# Editing a minibinder against a DUF7417 domain-containing protein

The target is a DUF7417 domain-containing protein from a Planctomycetaceae bacterium, and the binder is a 76-residue minibinder.

Target sequence: MSSLSSASKSLMDQMIAFELGDLDEAETVSLFQQLIDDGTVWRLQGSYGRMAQQLIETGRCLLAPVSQRDYFGNVVPGRHDIEPGQPGTGQFVQEQQLSSDDLPFDPLS

Starting binder sequence: DEEEEFGEEFDSLQVLIALLRILKEEGEEELYERAKKLLERKYERLLRKAEEEEEEEELEELEEIKEEVEEIERAQ

Predicted structure:
């Protein structure tokens, strides 16, 4: 299975570290974004799906680019399948970051 | 709530079991041993809690988890 690259091994190492409680907030966000992007998060045990949903709803993670299926076969929409500005879209993440910083510099506005 | 707390810990054990199966198949010996050590630690903690609280359903589920790990250990 050499097709399991260093990135795949790194992902499993990150999951073990998460279960140990060794990840800080930024590392946790990075892990869950990878799990969301490959669709794995919705097929793991329910606590992972709940964490991913919380991270999406707080603007820390994006939905995957395309729709996915959870363990039960239900559709999980991708970031382009929902109205821009809803949780899980790039616009929502950007808006949460701007309200956090209070000083947006947007030359197009 | 004791039931909600057990549920989250069982989720963690099931994730670790899934990782053990993958890591065993891939021959990732170092990561396998790390995941196994973590599983054993969480298992022992949860077993002690279930025994102290006399939670028979949880004890039965833990026995099934133990058997599954032993199966993984013996498989190639």
């Amino acid at each position: 299975m050499s097709s399991l690259s260093s990135a795949s091994k790194s992902l499993m190492d990150q999951m073990i570290a998460f279960e140990l409680g060794d990840l800080d907030e930024a590392e946790t966000v990075s892990l869950f974004q990878q799990l969301i992007d490959d669709g794995t998060v919705w097929r793991l045990q329910g606590s992972y799906g709940r964490m991913a949903q919380q991270l999406i709803e707080t603007g820390r993670c994006l939905l995957a680019p395309v729709s996915q299926r959870d363990y039960f076969g239900n559709v999980v929409p991708g970031r382009h399948d929902i109205e821009p500005g809803q949780p899980g879209t790039g616009q929502f993440v950007q808006e949460q970051q701007l309200s956090s910083d209070d000083l947006p510099f947007d030359p197009l506005s | 709530d004791e039931e909600e707390e057990f549920g989250e810990e069982f989720d963690s054990l099931q994730v670790l079991i899934a990782l053990l199966r993958i890591l065993k198949e891939e021959g990732e010996e170092e990561l396998y041993e790390r995941a196994k050590k973590l599983l054993e630690r969480k298992y022992e903690r949860l077993l002690r809690k279930a025994e102290e609280e006399e939670e028979e359903e949880e004890l039965e589920e833990l026995e099934e988890i133990k058997e599954e790990v032993e199966e993984i250990e013996r498989a190639q």

The site on the target combines a helical stretch bearing K9, M12, D13, M15, I16, E19 and L20, the loop from M1 to L4, and a patch from L44 to R50. Helix 1 of the binder places D11, Q14 and V15 against that patch, and L19, I22 and L23 against the target's M12. Helix 2 runs past the target's D13, I16, E19 and L20.

All structures and effects described here are predictions from a structural model, unverified by measurement. Each step edits the current lead, the best binder so far, beginning with the starting design.

## Step 1: R41Q

The R41Q variant is predicted to keep roughly the affinity of the current lead. R41, on the binder's helix 2, only grazes the target's L20, so a shorter, neutral glutamine may have little to lose. The variant's placement is uncertain, however, and the edit is not kept.

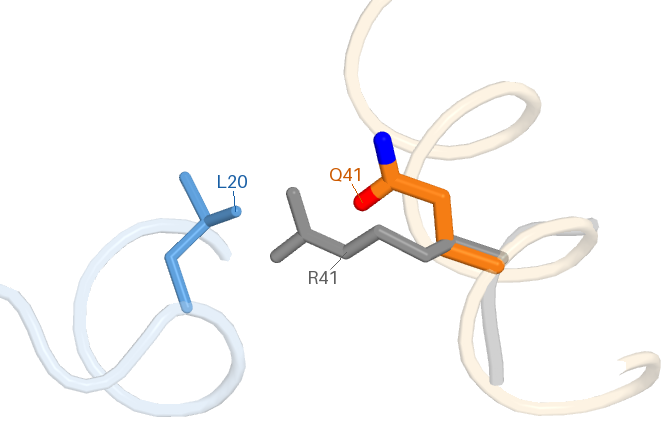
R41Q near the target's L20, with the old side chain in gray, the new one in orange and the target in blue. Only one of the repeated predictions is pictured each time, with dashes for its possible hydrogen bonds; a bond that most other predictions lack is treated as absent in the text.

## Step 2: D11R/R34F/K42Y

D11R/R34F/K42Y probably impairs predicted binding. In the lead, D11 packs against the target's Q45 and S47, hydrogen-bonds to the S47 backbone and forms a salt bridge with R50. On helix 2, R34 pairs with the target's D13, and K42 hydrogen-bonds to the backbone of its E19.

The edits set a positive charge beside R50 and remove positive charges from beside two acids. Any of these could hurt, but the variant has no reliable pose to show how. It is discarded.

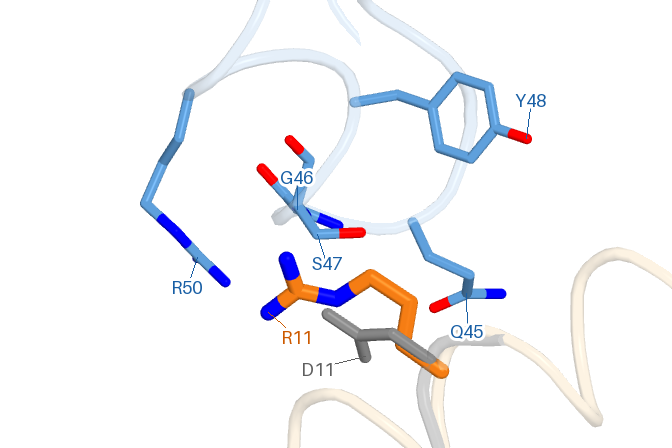
D11R laid onto the lead's pose, near the target's Q45, S47 and R50.

## Step 3: G7E

Judged against the current lead, G7E is expected to diminish binding. G7, in helix 1, has no steady contact with the target, and the variant cannot be placed with confidence. The contacts do not explain this loss, and glycine stays.

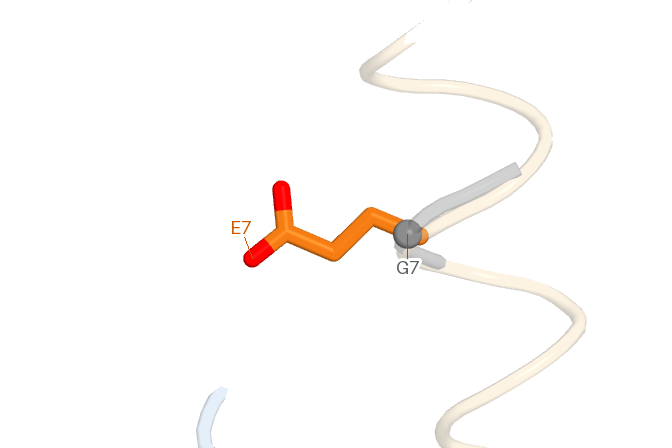
G7E laid onto the lead's pose, with no target residue close enough to draw.

## Step 4: L16I/A35I/L38V

The L16I/A35I/L38V variant is predicted to lose affinity. The binder's L16 lies at the edge of the target's E19, while A35 rests on the target's I16 and L38 on its E19 and L20. All three replacements branch at the beta carbon, which suits helices less well, and isoleucine may crowd the space that A35 fills. With no dependable pose these remain inferences, and the lead is unchanged.

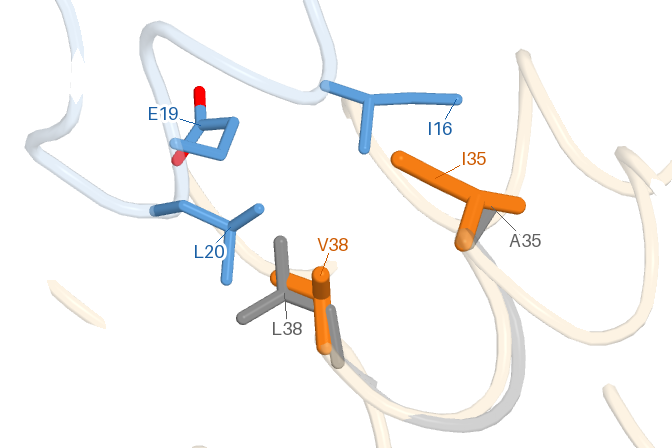
L38V and A35I laid onto the lead's pose, beside the target's I16, E19 and L20.

## Step 5: D11E/E28D/A35V

D11E/E28D/A35V is a probable setback for computed binding. Both acid swaps preserve charge but alter reach, which could disturb D11's salt bridge to the target's R50 or that of E28, in the binder's loop, to the target's K9. Valine also adds bulk against the target's I16. The model finds no firm placement, the three effects cannot be separated, and none of the edits is kept.

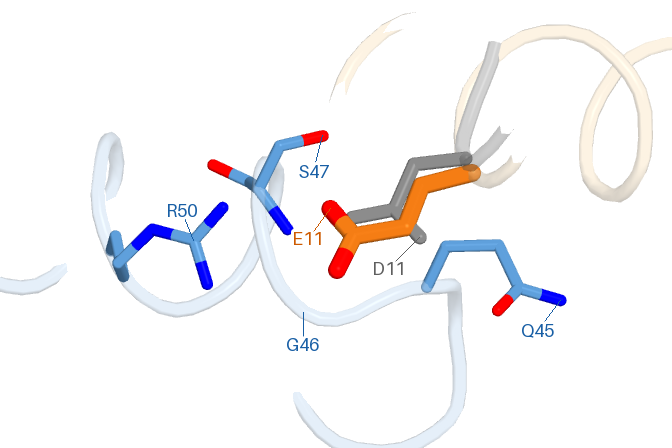
D11E laid onto the lead's pose, near the target's Q45, S47 and R50.

## Step 6: D11H/Q14L/L23I

Relative to the current lead, D11H/Q14L/L23I weakens predicted binding. Histidine removes the negative charge facing the target's R50, leucine replaces a polar side chain lying against its Q45, and isoleucine reshapes the contact with its M12. The resulting pose is unresolved, and the variant is dropped. Every replacement of D11 has accompanied a loss, though always alongside other edits.

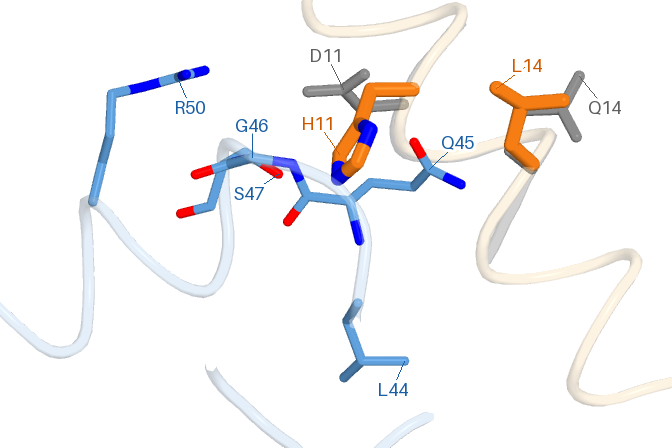
D11H and Q14L laid onto the lead's pose, beside the target's L44 to S47 and R50.

## Step 7: K42G

The K42G variant is expected to lose affinity. The binder's K42 packs along the target's E19 and hydrogen-bonds to its backbone. Glycine has no side chain to do either, and it tends to destabilize helices. No trustworthy pose emerges, but this lone edit suggests that the lysine earns its place. K42 is retained.

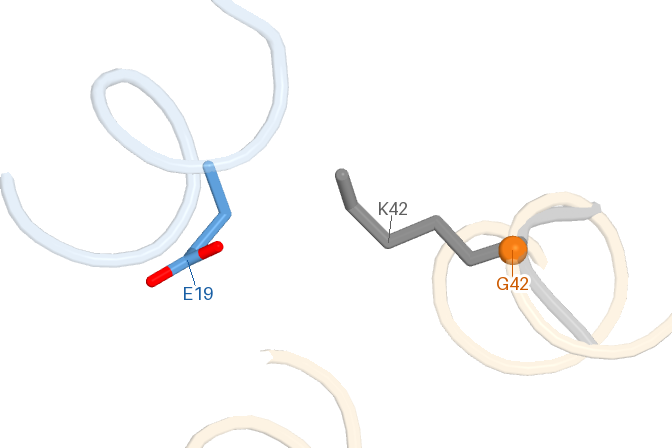
K42G laid onto the lead's pose, next to the target's E19.

## Step 8: R34K

R34K is a probable improvement in predicted binding. The binder's R34 forms a salt bridge with the target's D13. Lysine preserves that bridge and also packs against the target's I16. The position seems to suit a side chain with a positive tip for the acid and a hydrocarbon stem for the neighboring isoleucine. The R34K variant becomes the current lead.

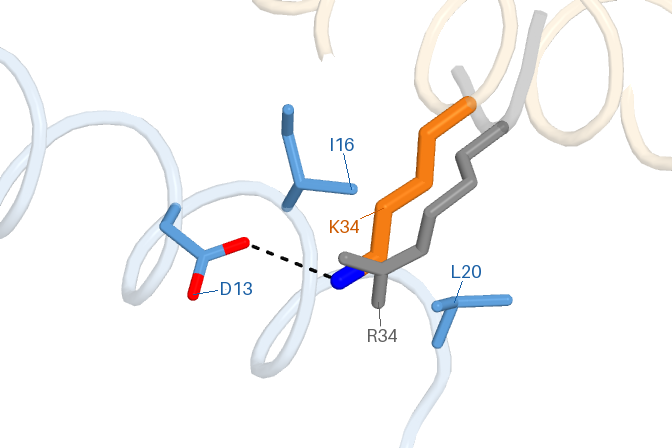
R34K among the target's D13, I16 and L20.

## Step 9: L23F

Judged against the new lead, L23F greatly diminishes predicted binding. The binder's L23 packs against the target's M12. Phenylalanine is also hydrophobic, but its ring is larger and more rigid, and this particular binder may not accommodate it. The variant's pose is too uncertain to confirm that, and leucine stays.

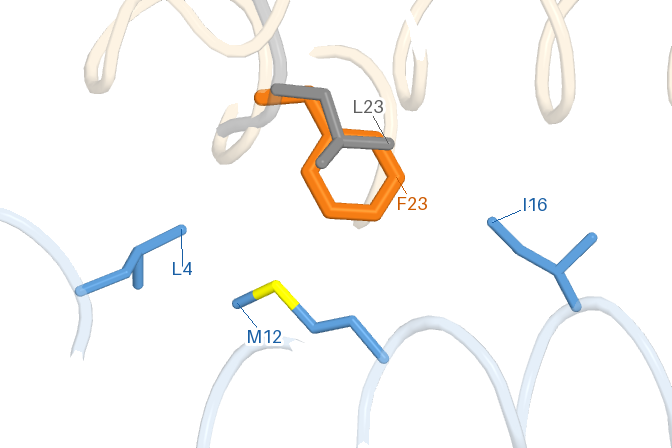
L23F near the target's L4, M12 and I16.

## Step 10: E4K/E8M/L16F

The E4K/E8M/L16F variant is predicted to lose much of the lead's affinity. All three positions are in helix 1: E4 makes no steady contact, E8 brushes the target's R50, and L16 now packs against the target's E19. Losing two acids may weaken attraction to R50, and a ring may fit poorly beside E19. No convincing pose is available to distinguish these possibilities, and the edits are discarded.

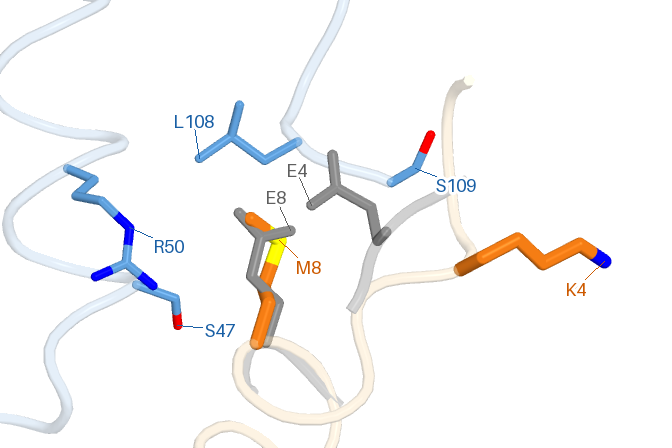
E8M and E4K laid onto the lead's pose, with the target's S47, R50, L108 and S109.

## Step 11: L38R

L38R probably impairs computed binding severely. The binder's L38 sits against the target's E19 and L20. Arginine could in principle pair with E19, but the model cannot settle on a bound arrangement. A long, charged side chain may be too much for the space beside L20, so a nearby opposite charge is no guarantee of a gain. The edit is not kept.

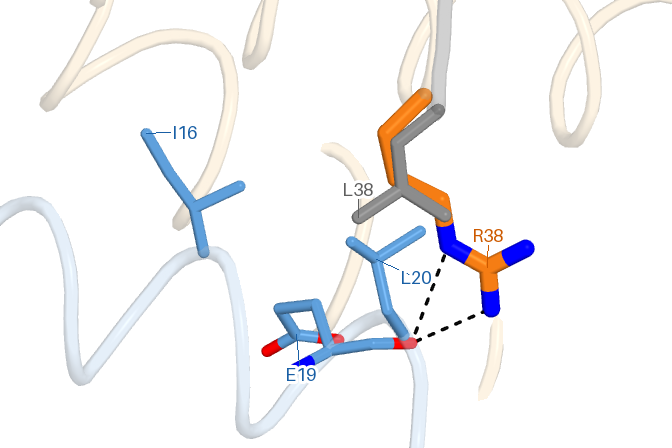
L38R beside the target's I16, E19 and L20.

## Step 12: E26Q/L31M/A35I

Against the current lead, E26Q/L31M/A35I is expected to bind far more weakly. The binder's E26 hydrogen-bonds to the target's S3 and packs on its L4, while L31 lies against the target's D13 and A35 against its I16. The new contacts cannot be read reliably, and the variant is set aside. Enlarging A35 has again accompanied a loss, which hints at a tight fit, although it is never the only edit.

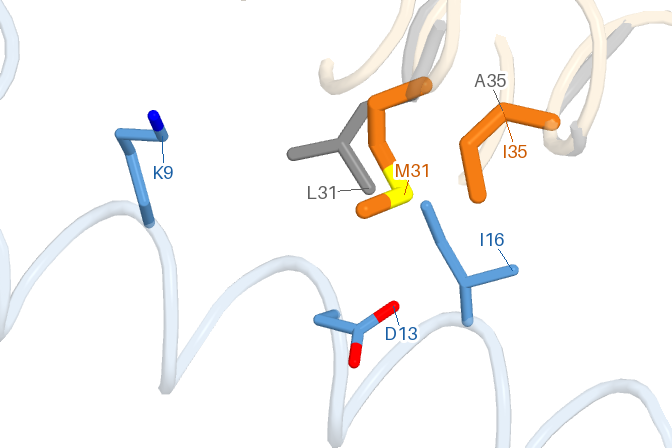
L31M and A35I laid onto the lead's pose, facing the target's K9, D13 and I16.

## Step 13: L19V/E28I/L31E

The L19V/E28I/L31E variant is predicted to lose affinity sharply. Valine shortens the side chain that packs against the target's M12 and M15. Isoleucine cannot form E28's salt bridge with the target's K9, and glutamate at 31 puts an acid beside the target's D13. Each is a plausible liability, but the pose is indeterminate and none can be singled out. The lead stands.

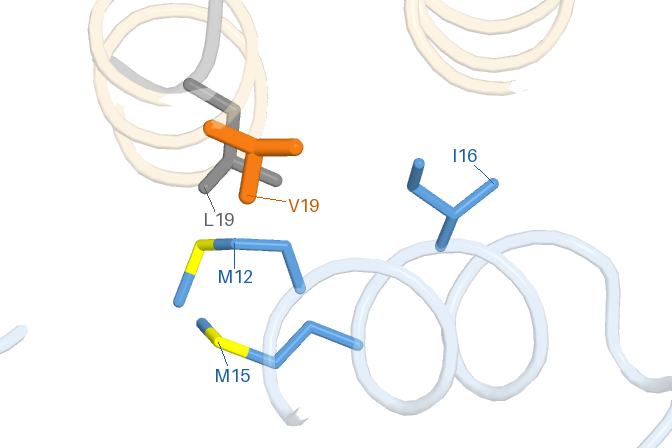
L19V near the target's M12, M15 and I16.

## Step 14: Q14T/L16R/L38W

Q14T/L16R/L38W is likely to damage modelled binding badly. Threonine shortens the reach toward the target's Q45, while arginine and tryptophan replace two leucines that pack against its E19. Crowding around the target's E19 and L20 would agree with the L38R result, though no secure pose supports this reading. The edits are dropped.

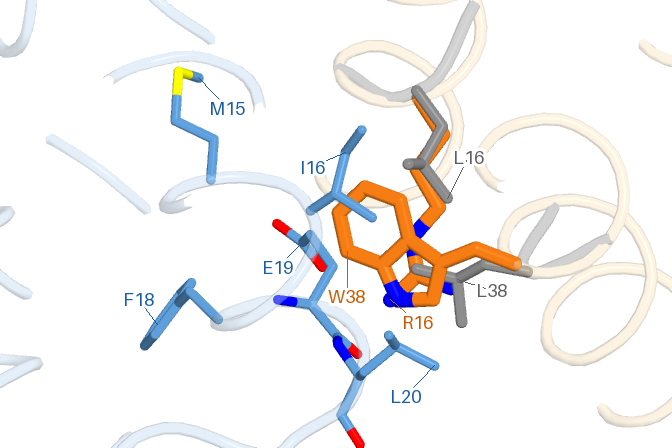
L38W and L16R laid onto the lead's pose, around the target's I16, F18, E19 and L20.

## Step 15: D1L

Compared with the current lead, D1L leaves predicted binding about the same. Neither aspartate nor leucine at the binder's N-terminus touches the target steadily, which probably explains why so large a chemical change matters so little. D1 stays.

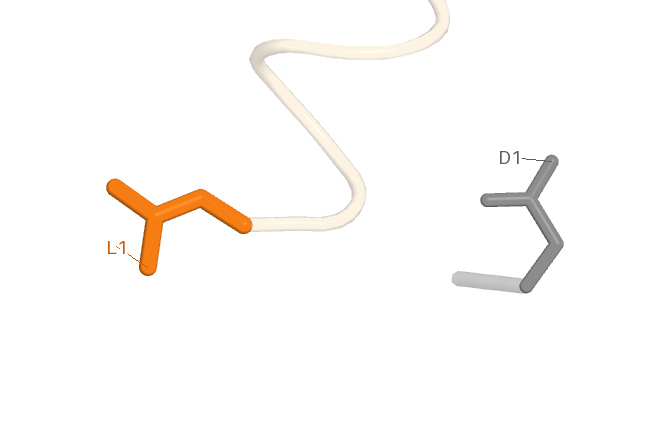
D1L with the old binder laid onto the new pose and no target residue close enough to draw.

## Step 16: A18M/K34R/L38A

The A18M/K34R/L38A variant is predicted to gain greatly in affinity. In helix 1, A18 has no steady contact, whereas the longer methionine reaches the target's L44 and adds hydrophobic packing. In helix 2, alanine at 38 gives up leucine's contact with the target's E19 but still touches its L20. The restored R34 keeps both the salt bridge to the target's D13 and the packing on its I16, so that packing is not unique to lysine. Elsewhere, the binder's E26 gains contact with the target's S2.

Filling a gap at 18 while trimming bulk at 38 may let the helices seat better, but no variant isolates either edit. Valine at 38, also smaller than leucine, was part of a losing set in step 4. All three edits carry forward into the new lead.

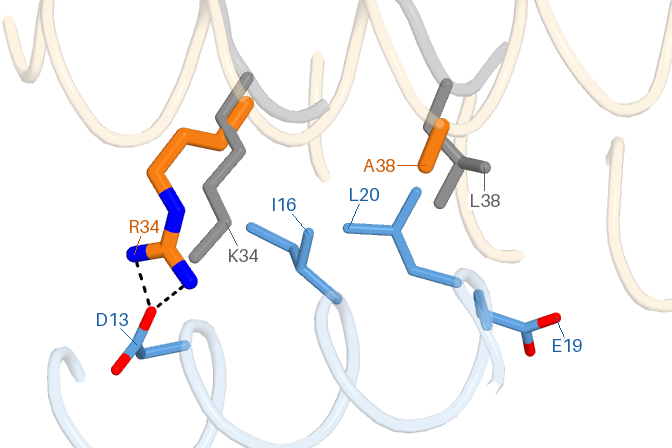
K34R and L38A beside the target's D13, I16, E19 and L20.

## Step 17: L23F

On this lead, L23F is probably a wash for predicted binding. Where leucine contacts the target's M12, phenylalanine also reaches its L4 and I16, and the binder's I22 picks up L4 too. The wider contact brings no clear gain, so the edit is not kept. The same edit was very costly in step 9, which suggests that tolerance for the ring depends on the rest of the binder.

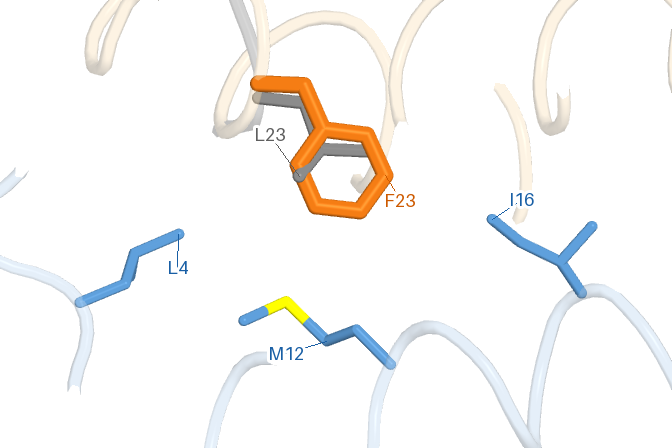
L23F among the target's L4, M12 and I16.

## The final design

The best design is the lead from step 16. Because position 34 has returned to arginine, it differs from the start only by A18M/L38A. Its predicted binding is far better than the starting design's, and its interface is modelled with confidence.

Final binder sequence: DEEEEFGEEFDSLQVLIMLLRILKEEGEEELYERAKKALERKYERLLRKAEEEEEEEELEELEEIKEEVEEIERAQ

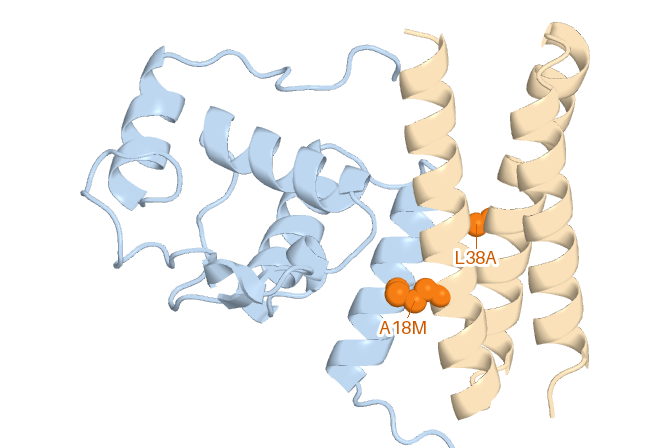
The final complex, with the target in pale blue, the binder in pale orange and the side chains changed by A18M/L38A as orange spheres.

## What this target wants from a binder

The predictions favor a hydrophobic center, with the binder's L19, I22 and L23 on the target's M12, V15 on its Q45 and Y48, and M18 reaching its L44. On helix 2, the best design uses small alanines at 35 and 38, facing the target's I16 and L20.

Around that center, the predictions favor complementary charges: the binder's D11 for the target's R50, E28 for its K9, lysine or arginine at 34 for its D13, and K42 for its E19. The binder's S12, E26 and R41 add hydrogen bonds to the target's E19, S3 and L20 backbone, respectively.

Single edits argue against arginine at 38, glycine at 42 and glutamate at 7, and show no predicted benefit from phenylalanine at 23. Combined edits suggest, less firmly, avoiding extra bulk at 16, 35 and 38 and leaving the acids at 11 and 28 as they are.